Designing a minibinder for glucose-1-phosphate thymidylyltransferase

The target is glucose-1-phosphate thymidylyltransferase, an enzyme that makes dTDP-glucose.

Target sequence: MKGIVLAGGSGTRLYPITKGVSKQLVPIYDKPMVYYPISVLMLAGIKEILIITTPEDQSSFQRLLGDGSELGIRFEYVVQPSPDGLAQAFILGRDFLAGDDACLVLGDNIYYGHGIPQLLANAVLNVKNESKATVFGYHVNDPERYGVAEFDASGTVISLEEKPKSPKSNYAVTGLYFYPSDVVDMACQVKPSGRGELEITTLNQMYLDQGRLKVELLGRGYAWLDTGTHESLLEASQYIETIEKRQGLKVACLEEIAYEMGYINKDQLLALAEPLLKNQYGQYLVKRAKEGRKL

The site centers on a loop-rich stretch from target Y15 to P32, flanked by helices carrying S60 to L64 and H230 to E241. The 74-residue binder meets it mainly through two helices.

Starting binder: SHETDFYLDLFYEMIGNGAPPEVLSLYRRLLVRFLRATMPPSDDLEDMLDEVTDAVEDEDFDRAEAILRDFFSR

Co-folded model of the target and the binder:
């Protein structure tokens, strides 16, 4: 399975940030925002990751992330020339995916919760063993902002609606999507919406119509942080700070995850810590290396 | 660190490109939190962060840039 981070699109920029500052590049507490969705892909066992950016931002993402080799993974980069919708990610990623199963995550989506590795492992198995797309529902107060999933009495998904005026549920479909290897062919069949975009909800509806869509619910023990406003962005940064200080454990520490997942060994983790030993981040990595892998 | 250099350069670019004051104020709040979390604790660090905060609140972005460049240049 290969991963795609979509860090393009016009709707995710902090207004009035001008001349190429993408929201996904700003820090959320002690690390870049884009580390959080990358961490989800890495925890799912994904080692090949495509970063889709705007034309203006690609060089900044390359400076920040490099080629991923120090983390035992591989980053590739593609430009999204215009904001033609989320389903375009699979069309742009066709050559990168090369017929593999795919996971798409939005570059501004921040997840926290116990059981995330098990949730991700289940989604990978739904795709691999059942050829079913898997997406995630989260209970929100403002479902009209999102794609909305409706369920029957048995808990089976029965409808999807993009930004409904009268939502049929409070379950928003989050920006994390697992798809079988036919996703590129399915995405090529998506017609532009009334907004002129290749909508991800249309792609998900196509899988639903085939009986090949699962919607897994993120329970109350999970956080899906809003970054859509200046206020919510600062609240997300404060939320991560509170959790990390309380637990003494980092969220989305890519070096730690690479070590825990076995992508790098202890000596490689210590090498990553070496230029950082004067700060708490590097001292944390040394502590984790000394403690060993914990899962 | 690599991330520290990246975030400093990003702030300098935003100032040089004439980013709106509310954007620079938001980014400064994120940057100060990042630097406090990732740098070795010191009185010099806290003094620098306070001076940067004051400069940005006064909309004196050239002064904010100069304070940061001086602190990280030794």
């Amino acid at each position: 399975m290969k991963g795609i981070v979509l860090a393009g699109g016009s709707g995710t920029r902090l207004y009035p940030i001008t001349k190429g500052v993408s929201k996904q590049l700003v820090p959320i507490y002690d690390k870049p925002m884009v580390y959080y969705p990358i961490s989800v892909l890495m925890l799912a066992g994904i080692k090949e990751i495509l970063i889709i950016t705007t034309p203006e931002d690609q060089s900044s993402f390359q400076r920040l992330l490099g080629d991923g080799s120090e983390l035992g993974i591989r980053f590739e980069y593609v430009v999204q020339p215009s904001p033609d919708g989320l389903a375009q990610a699979f069309i742009l990623g066709r050559d990168f995916l090369a017929g593999d199963d795919a996971c798409l995550v939005l570059g501004d989506n921040i997840y926290y919760g116990h059981g995330i590795p098990q949730l991700l492992a289940n989604a990978v198995l739904n795709v691999k063993n059942e050829s079913k797309a898997t997406v995630f529902g989260y209970h929100v107060n403002d479902p009209e902002r999102y794609g909305v999933a409706e369920f029957d009495a048995s808990g089976t998904v029965i409808s999807l609606e993009e930004k409904p005026k009268s939502p049929k549920s409070n379950y928003a479909v989050t920006g994390l999507y697992f798809y079988p290897s036919d996703v590129v062919d399915m995405a090529c069949q998506v017609k532009p919406s009334g907004r002129g975009e290749l909508e991800i909800t249309t792609l998900n509806q196509m899988y639903l119509d085939q009986g090949r869509l699962k919607v897994e619910l993120l329970g109350r023990g999970y956080a899906w942080l809003d970054t859509g406003t200046h206020e919510s962005l600062l609240e997300a940064s404060q939320y991560i700070e509170t959790i990390e200080k309380r637990q003494g454990l980092k969220v989305a520490c890519l070096e730690e995850i690479a070590y825990e997942m076995g992508y790098i060994n202890k000596d490689q983790l210590l090498a990553l810590a070496e230029p950082l030993l004067k700060n708490q981040y590097g001292q944390y990595l040394v502590k984790r290396a000394k403690e060993g892998r914990k899962l | 660190s690599h991330e520290t250099d990246f975030y400093l350069d990003l702030f300098y670019e935003m100032i040089g490109n004439g980013a709106p004051p509310e954007v620079l104020s938001l980014y400064r709040r994120l940057l100060v939190r990042f630097l406090r979390a990732t740098m070795p604790p010191s009185d010099d660090l806290e003094d620098m962060l306070d001076e940067v905060t004051d400069a940005v609140e006064d909309e004196d972005f050239d002064r904010a840039e100069a304070i940061l460049r001086d602190f990280f240049s030794r």

All structures and binding effects here are computed, and however plausible, none has been measured. Each trial edits the baseline, the best design so far, and is judged against it.

Q: In trial 1, what does F34N/P40H do? Binder F34, in helix 2, rests on target P27 and D30, and loop residue P40 touches target K278.

A: It is predicted to weaken binding greatly, and the variant cannot be placed reliably. Small, polar asparagine may cover P27 poorly, but either edit could be responsible.

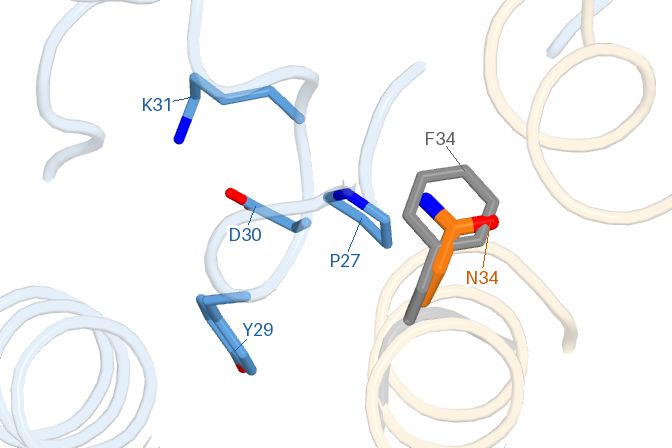
F34N overlaid on the earlier pose near target P27 and D30, with the old side chain gray, the new orange and target residues blue. Here and below, any dashes link polar atoms that lie close in one sampled model; the text counts only contacts that most of the models share.

Q: Trial 2 is Y7W/P40W. Binder Y7, in helix 1, lies against target V26, P27 and P32 and hydrogen-bonds to the L25 backbone, while P40 meets K278. How do two tryptophans fare?

A: Predicted affinity decreases sharply, with no trustworthy arrangement of the complex. Tryptophan may be too bulky at 7, or losing proline may unsettle the loop.

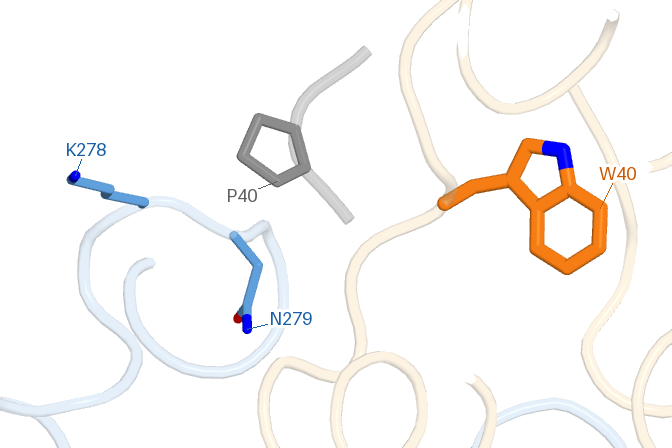
P40W overlaid on the earlier pose beside target K278 and N279.

Q: What about trial 3, where Y7E alone replaces the ring lying on target V26, P27 and P32?

A: This edit is predicted to weaken binding severely, leaving the binder's placement uncertain. Glutamate probably fails by putting a charge against nonpolar side chains in place of a broad ring.

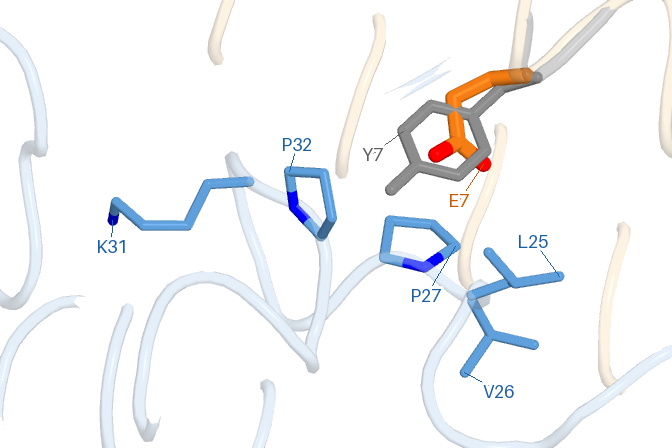
Y7E overlaid on the earlier pose among target L25, V26, P27 and P32.

Q: Binder V23, early in helix 2, contacts target P16. What follows from V23E in trial 4?

A: Predicted affinity increases, and V23E enters the baseline. The glutamate only grazes target P16, I17, T18 and G20, so contacts do not readily explain the gain. A polar side chain may suit this edge of the site.

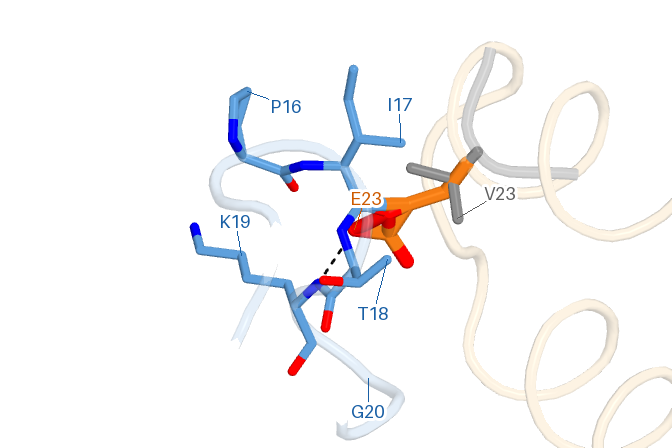
V23E beside target P16, I17, T18 and G20.

Q: Trial 5 combines Y7E/E23M, replacing the binder's ring on target V26, P27 and P32 and its glutamate near P16 and T18. What is the effect?

A: The pair is predicted to weaken binding greatly and yields no dependable structure. Y7E did the same alone, so this says little about methionine at 23.

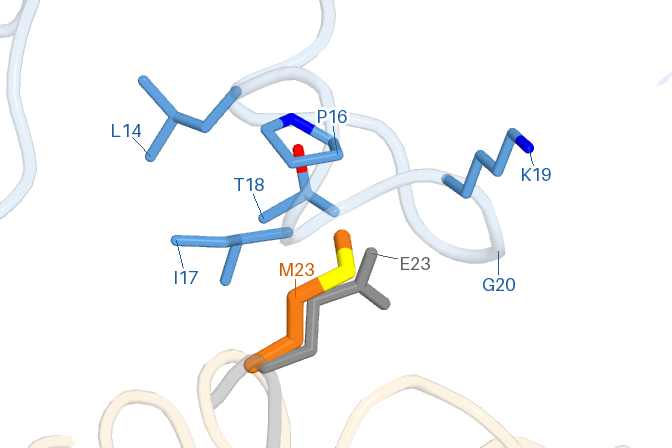
E23M overlaid on the earlier pose near target P16, I17 and T18.

Q: In trial 6, how does E13Q/A37Q fare? Binder E13, in helix 1, has no consistent target partner. A37, in helix 2, sits against target Y29 and D30, its backbone hydrogen-bonded to Q280.

A: Predicted affinity decreases steeply, and the binding geometry is in doubt. Glutamine may crowd a spot that fits alanine, though losing the charge at 13 could also matter.

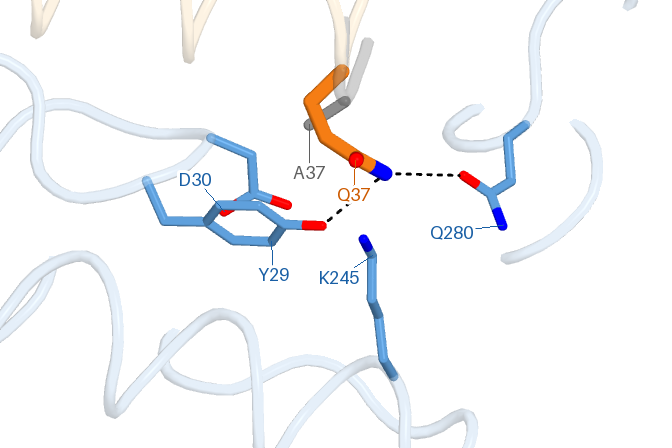
A37Q near target Y29, D30 and Q280.

Q: Binder L10, in helix 1, leans on target V21. What does L10Q do in trial 7?

A: On this baseline it is predicted to weaken binding greatly, with no reliable placement. The design at this stage may depend on leucine's nonpolar contact with V21.

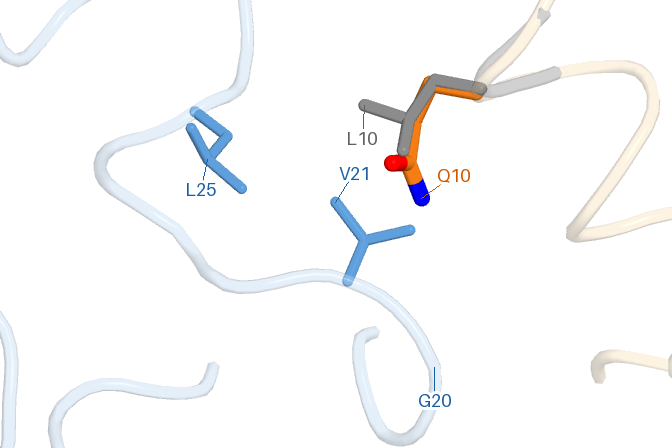
L10Q overlaid on the earlier pose near target G20, V21 and L25.

Q: Trial 8 is Y7F/R29Q. It removes the hydroxyl from binder Y7, which hydrogen-bonds to the target L25 backbone, and the charge from R29, which lies on target L234 from helix 2. What happens?

A: Predicted affinity increases greatly, and both edits are kept. F7 loses the hydrogen bond but still covers V26, P27 and P32. Q29 stays on L234, and binder Y27 now reaches target P27. The ring seems to matter more than its hydroxyl, although the gain could come from either edit.

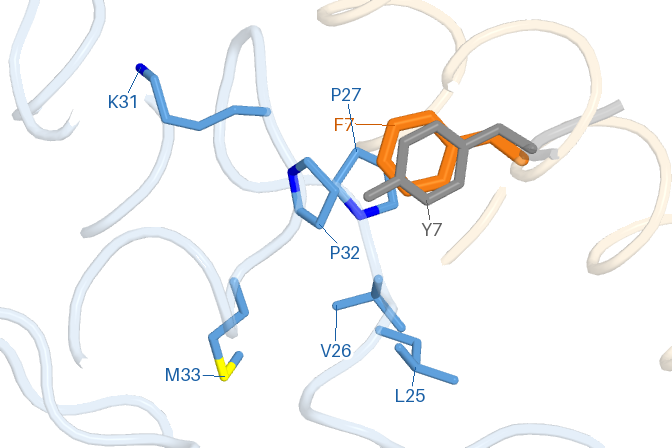
Y7F among target L25, V26, P27 and P32.

Q: What does E3V/L10Q do in trial 9? In helix 1, binder E3 touches target P32, hydrogen-bonds to Y35 and lies near the like-charged E255. L10 now contacts V21 and L25.

A: Together they are predicted to strengthen binding, and both join the baseline. V3 keeps the P32 contact, giving up the hydrogen bond but probably relieving repulsion from E255. Q10 stays on V21 and hydrogen-bonds to the L25 backbone, which F7 cannot do. That opening may explain why L10Q is tolerated here but not alongside Y7 in trial 7. Neither edit can be credited alone.

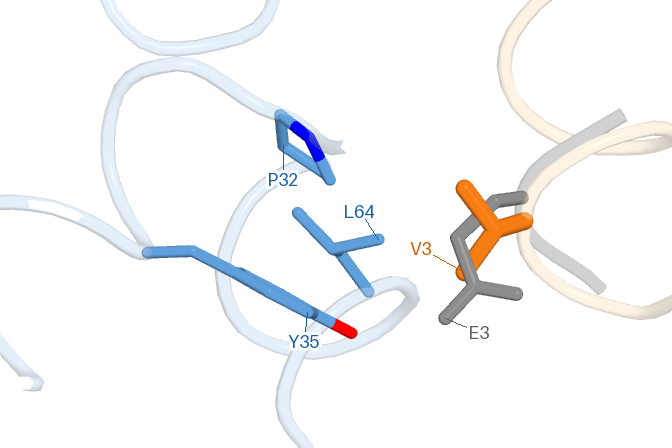
E3V near target P32, Y35 and L64.

Q: Trial 10 introduces Q10W/E23F. Binder Q10 touches target V21 and bonds to the L25 backbone, while E23 now lies against P16 and hydrogen-bonds to T18. How do aromatic rings compare?

A: Predicted affinity decreases. W10 contacts target V21, L25 and V26, and F23 reaches L14, I17, V21 and V26. Both hydrogen bonds vanish, however, and binder F7 loses touch with target K31. The added nonpolar contact apparently does not repay these losses.

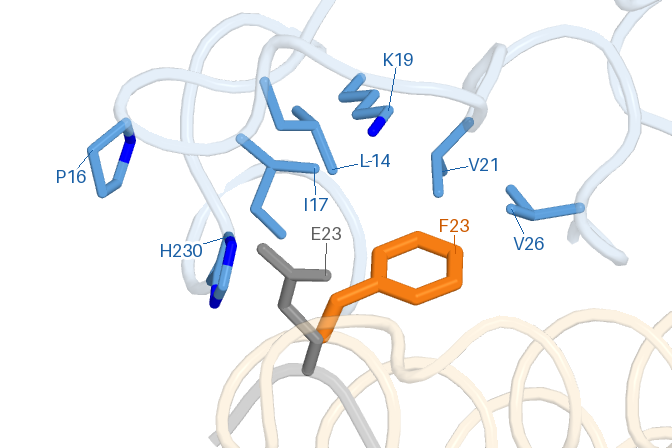
E23F among target L14, I17, V21 and V26.

Q: Binder F7 spans target V26, P27, K31 and P32, and E22, in helix 2, hydrogen-bonds to target H230. What comes of F7I/E22F in trial 11?

A: The combination is predicted to weaken binding. I7 retains only P27, while F22 lies against P16 and H230 without the hydrogen bond. Binder Q10, A37 and P40 gain contacts, but not enough to compensate. Isoleucine probably covers too little of the patch, though the edit at 22 may share the cost.

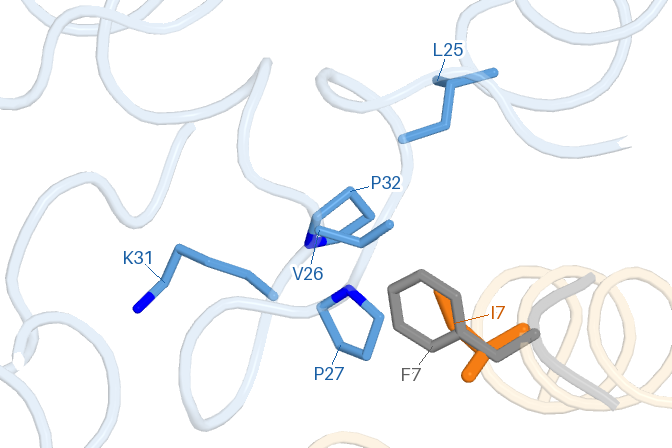
F7I near target V26, P27, K31 and P32.

Q: Trial 12 makes Q10W alone, replacing the glutamine that meets target V21 and the L25 backbone. What is the result?

A: Predicted affinity decreases. W10 touches only V21, and binder F7 again loses K31, although P40 picks up target K278. The missing backbone hydrogen bond is a likely cause, and this edit may account for the loss in trial 10.

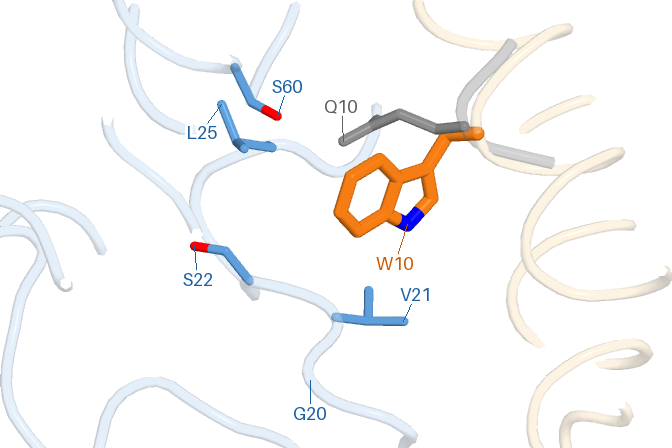
Q10W near target V21, S22 and L25.

Q: In helix 2, binder Y27 rests on target V26 and P27, and F34 on P27, Y29 and D30. How does Y27F/F34Q fare in trial 13?

A: It is predicted to weaken binding. Both new residues keep the same partners and binder A37 gains target D30, but Q10 loses its hydrogen bond to L25. A slight shift of the binder, or poorer coverage of P27 by glutamine, could be responsible. The two edits' effects cannot be separated.

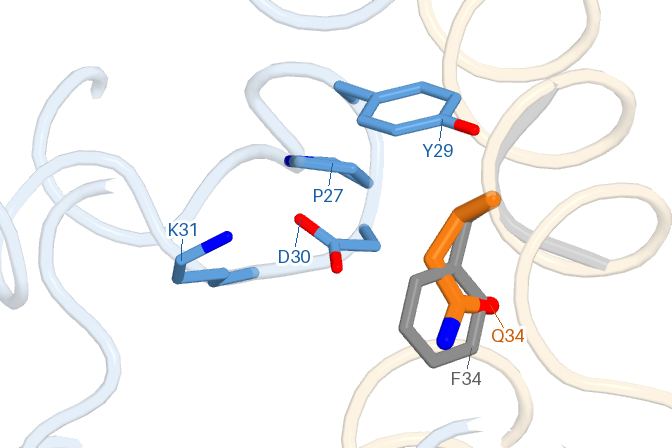
F34Q against target P27, Y29 and D30.

Q: Trial 14 is E23T/A37M. Binder E23 touches target P16 and hydrogen-bonds to T18, and A37 sits on Y29. What follows from shortening one and lengthening the other?

A: Predicted affinity decreases. T23 bonds to the target Y15 backbone instead, and M37 reaches Q280 as well as Y29. Binder P20 gains target P16, while R33 loses Q238. The larger residue at 37 may nudge helix 2, or threonine may substitute poorly for glutamate.

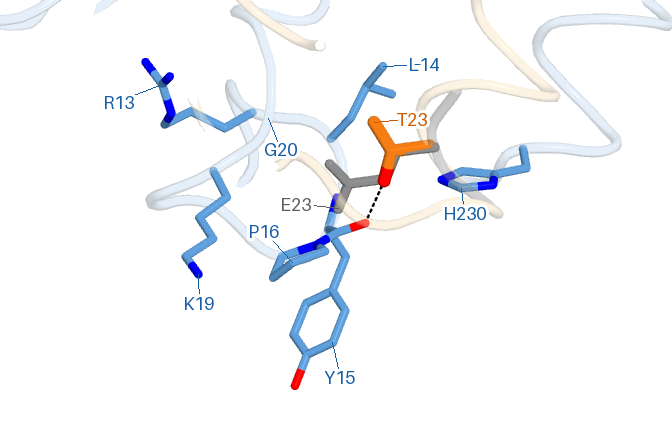
E23T near target Y15, P16 and K19.

Q: Binder A19, in the loop between the helices, only brushes target K19, and A37 rests on Y29. What does A19W/A37Y do in trial 15?

A: The pair is predicted to weaken binding greatly. W19 contacts target K19 and G20, and Y37 meets Y29, D30 and Q280 and hydrogen-bonds to K250. Yet binder F7 loses K31, and R33 no longer lies against S237 and Q238. Added bulk at either end of helix 2 may lever established contacts apart.

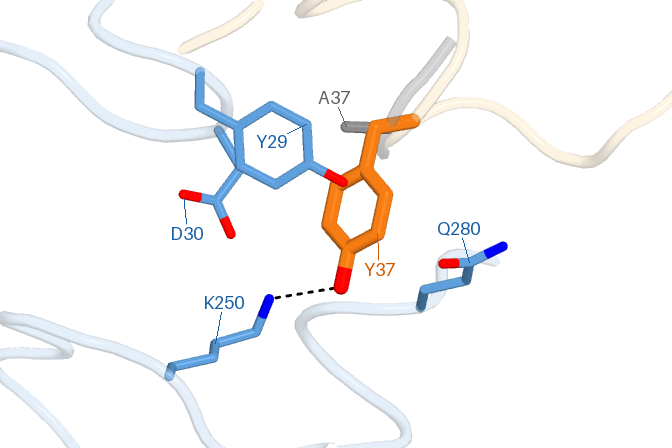
A37Y among target Y29, D30, K250 and Q280.

The best design overall is the baseline from trial 9, carrying E3V/Y7F/L10Q/V23E/R29Q. Its modelled interface is confident, and it is predicted to bind much more strongly than the start.

Final binder: SHVTDFFLDQFYEMIGNGAPPEELSLYRQLLVRFLRATMPPSDDLEDMLDEVTDAVEDEDFDRAEAILRDFFSR

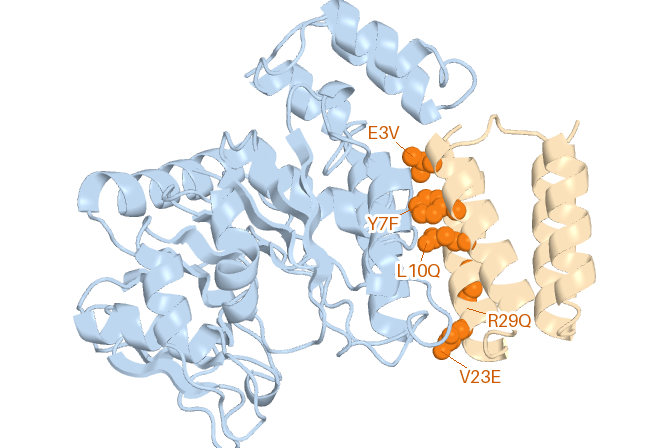
The final complex, with the target pale blue, the binder pale orange and side chains that differ from the start as orange spheres.

The predictions favor a nonpolar core over target V26, P27 and P32, formed by binder F7, Y27, L30 and F34. Phenylalanine is the best-supported choice at 7, where glutamate is strongly disfavored and tryptophan and isoleucine appear only in losing pairs. Nearby, the favored design has uncharged valine at 3 and glutamine at 10 bonding to the L25 backbone, although that glutamine succeeds only in company with V3, F7 and Q29.

Around this core, the models favor polar partners: binder E22 for target H230, E23 for T18, and R33 for S237, Q238 and a salt bridge with E241. Binder H2 and F6 hold the helix around target L64, and L26 and Q29 cover L234. Several of these, including R33, were never edited, so their roles rest on modelled contacts alone.

The predictions argue against tryptophan at 10. They also suggest keeping F34, A37 and P40, since every variant replacing one loses predicted affinity, though always alongside another edit. Above all, they disfavor bulk that adds contacts at the expense of existing hydrogen bonds and close fit.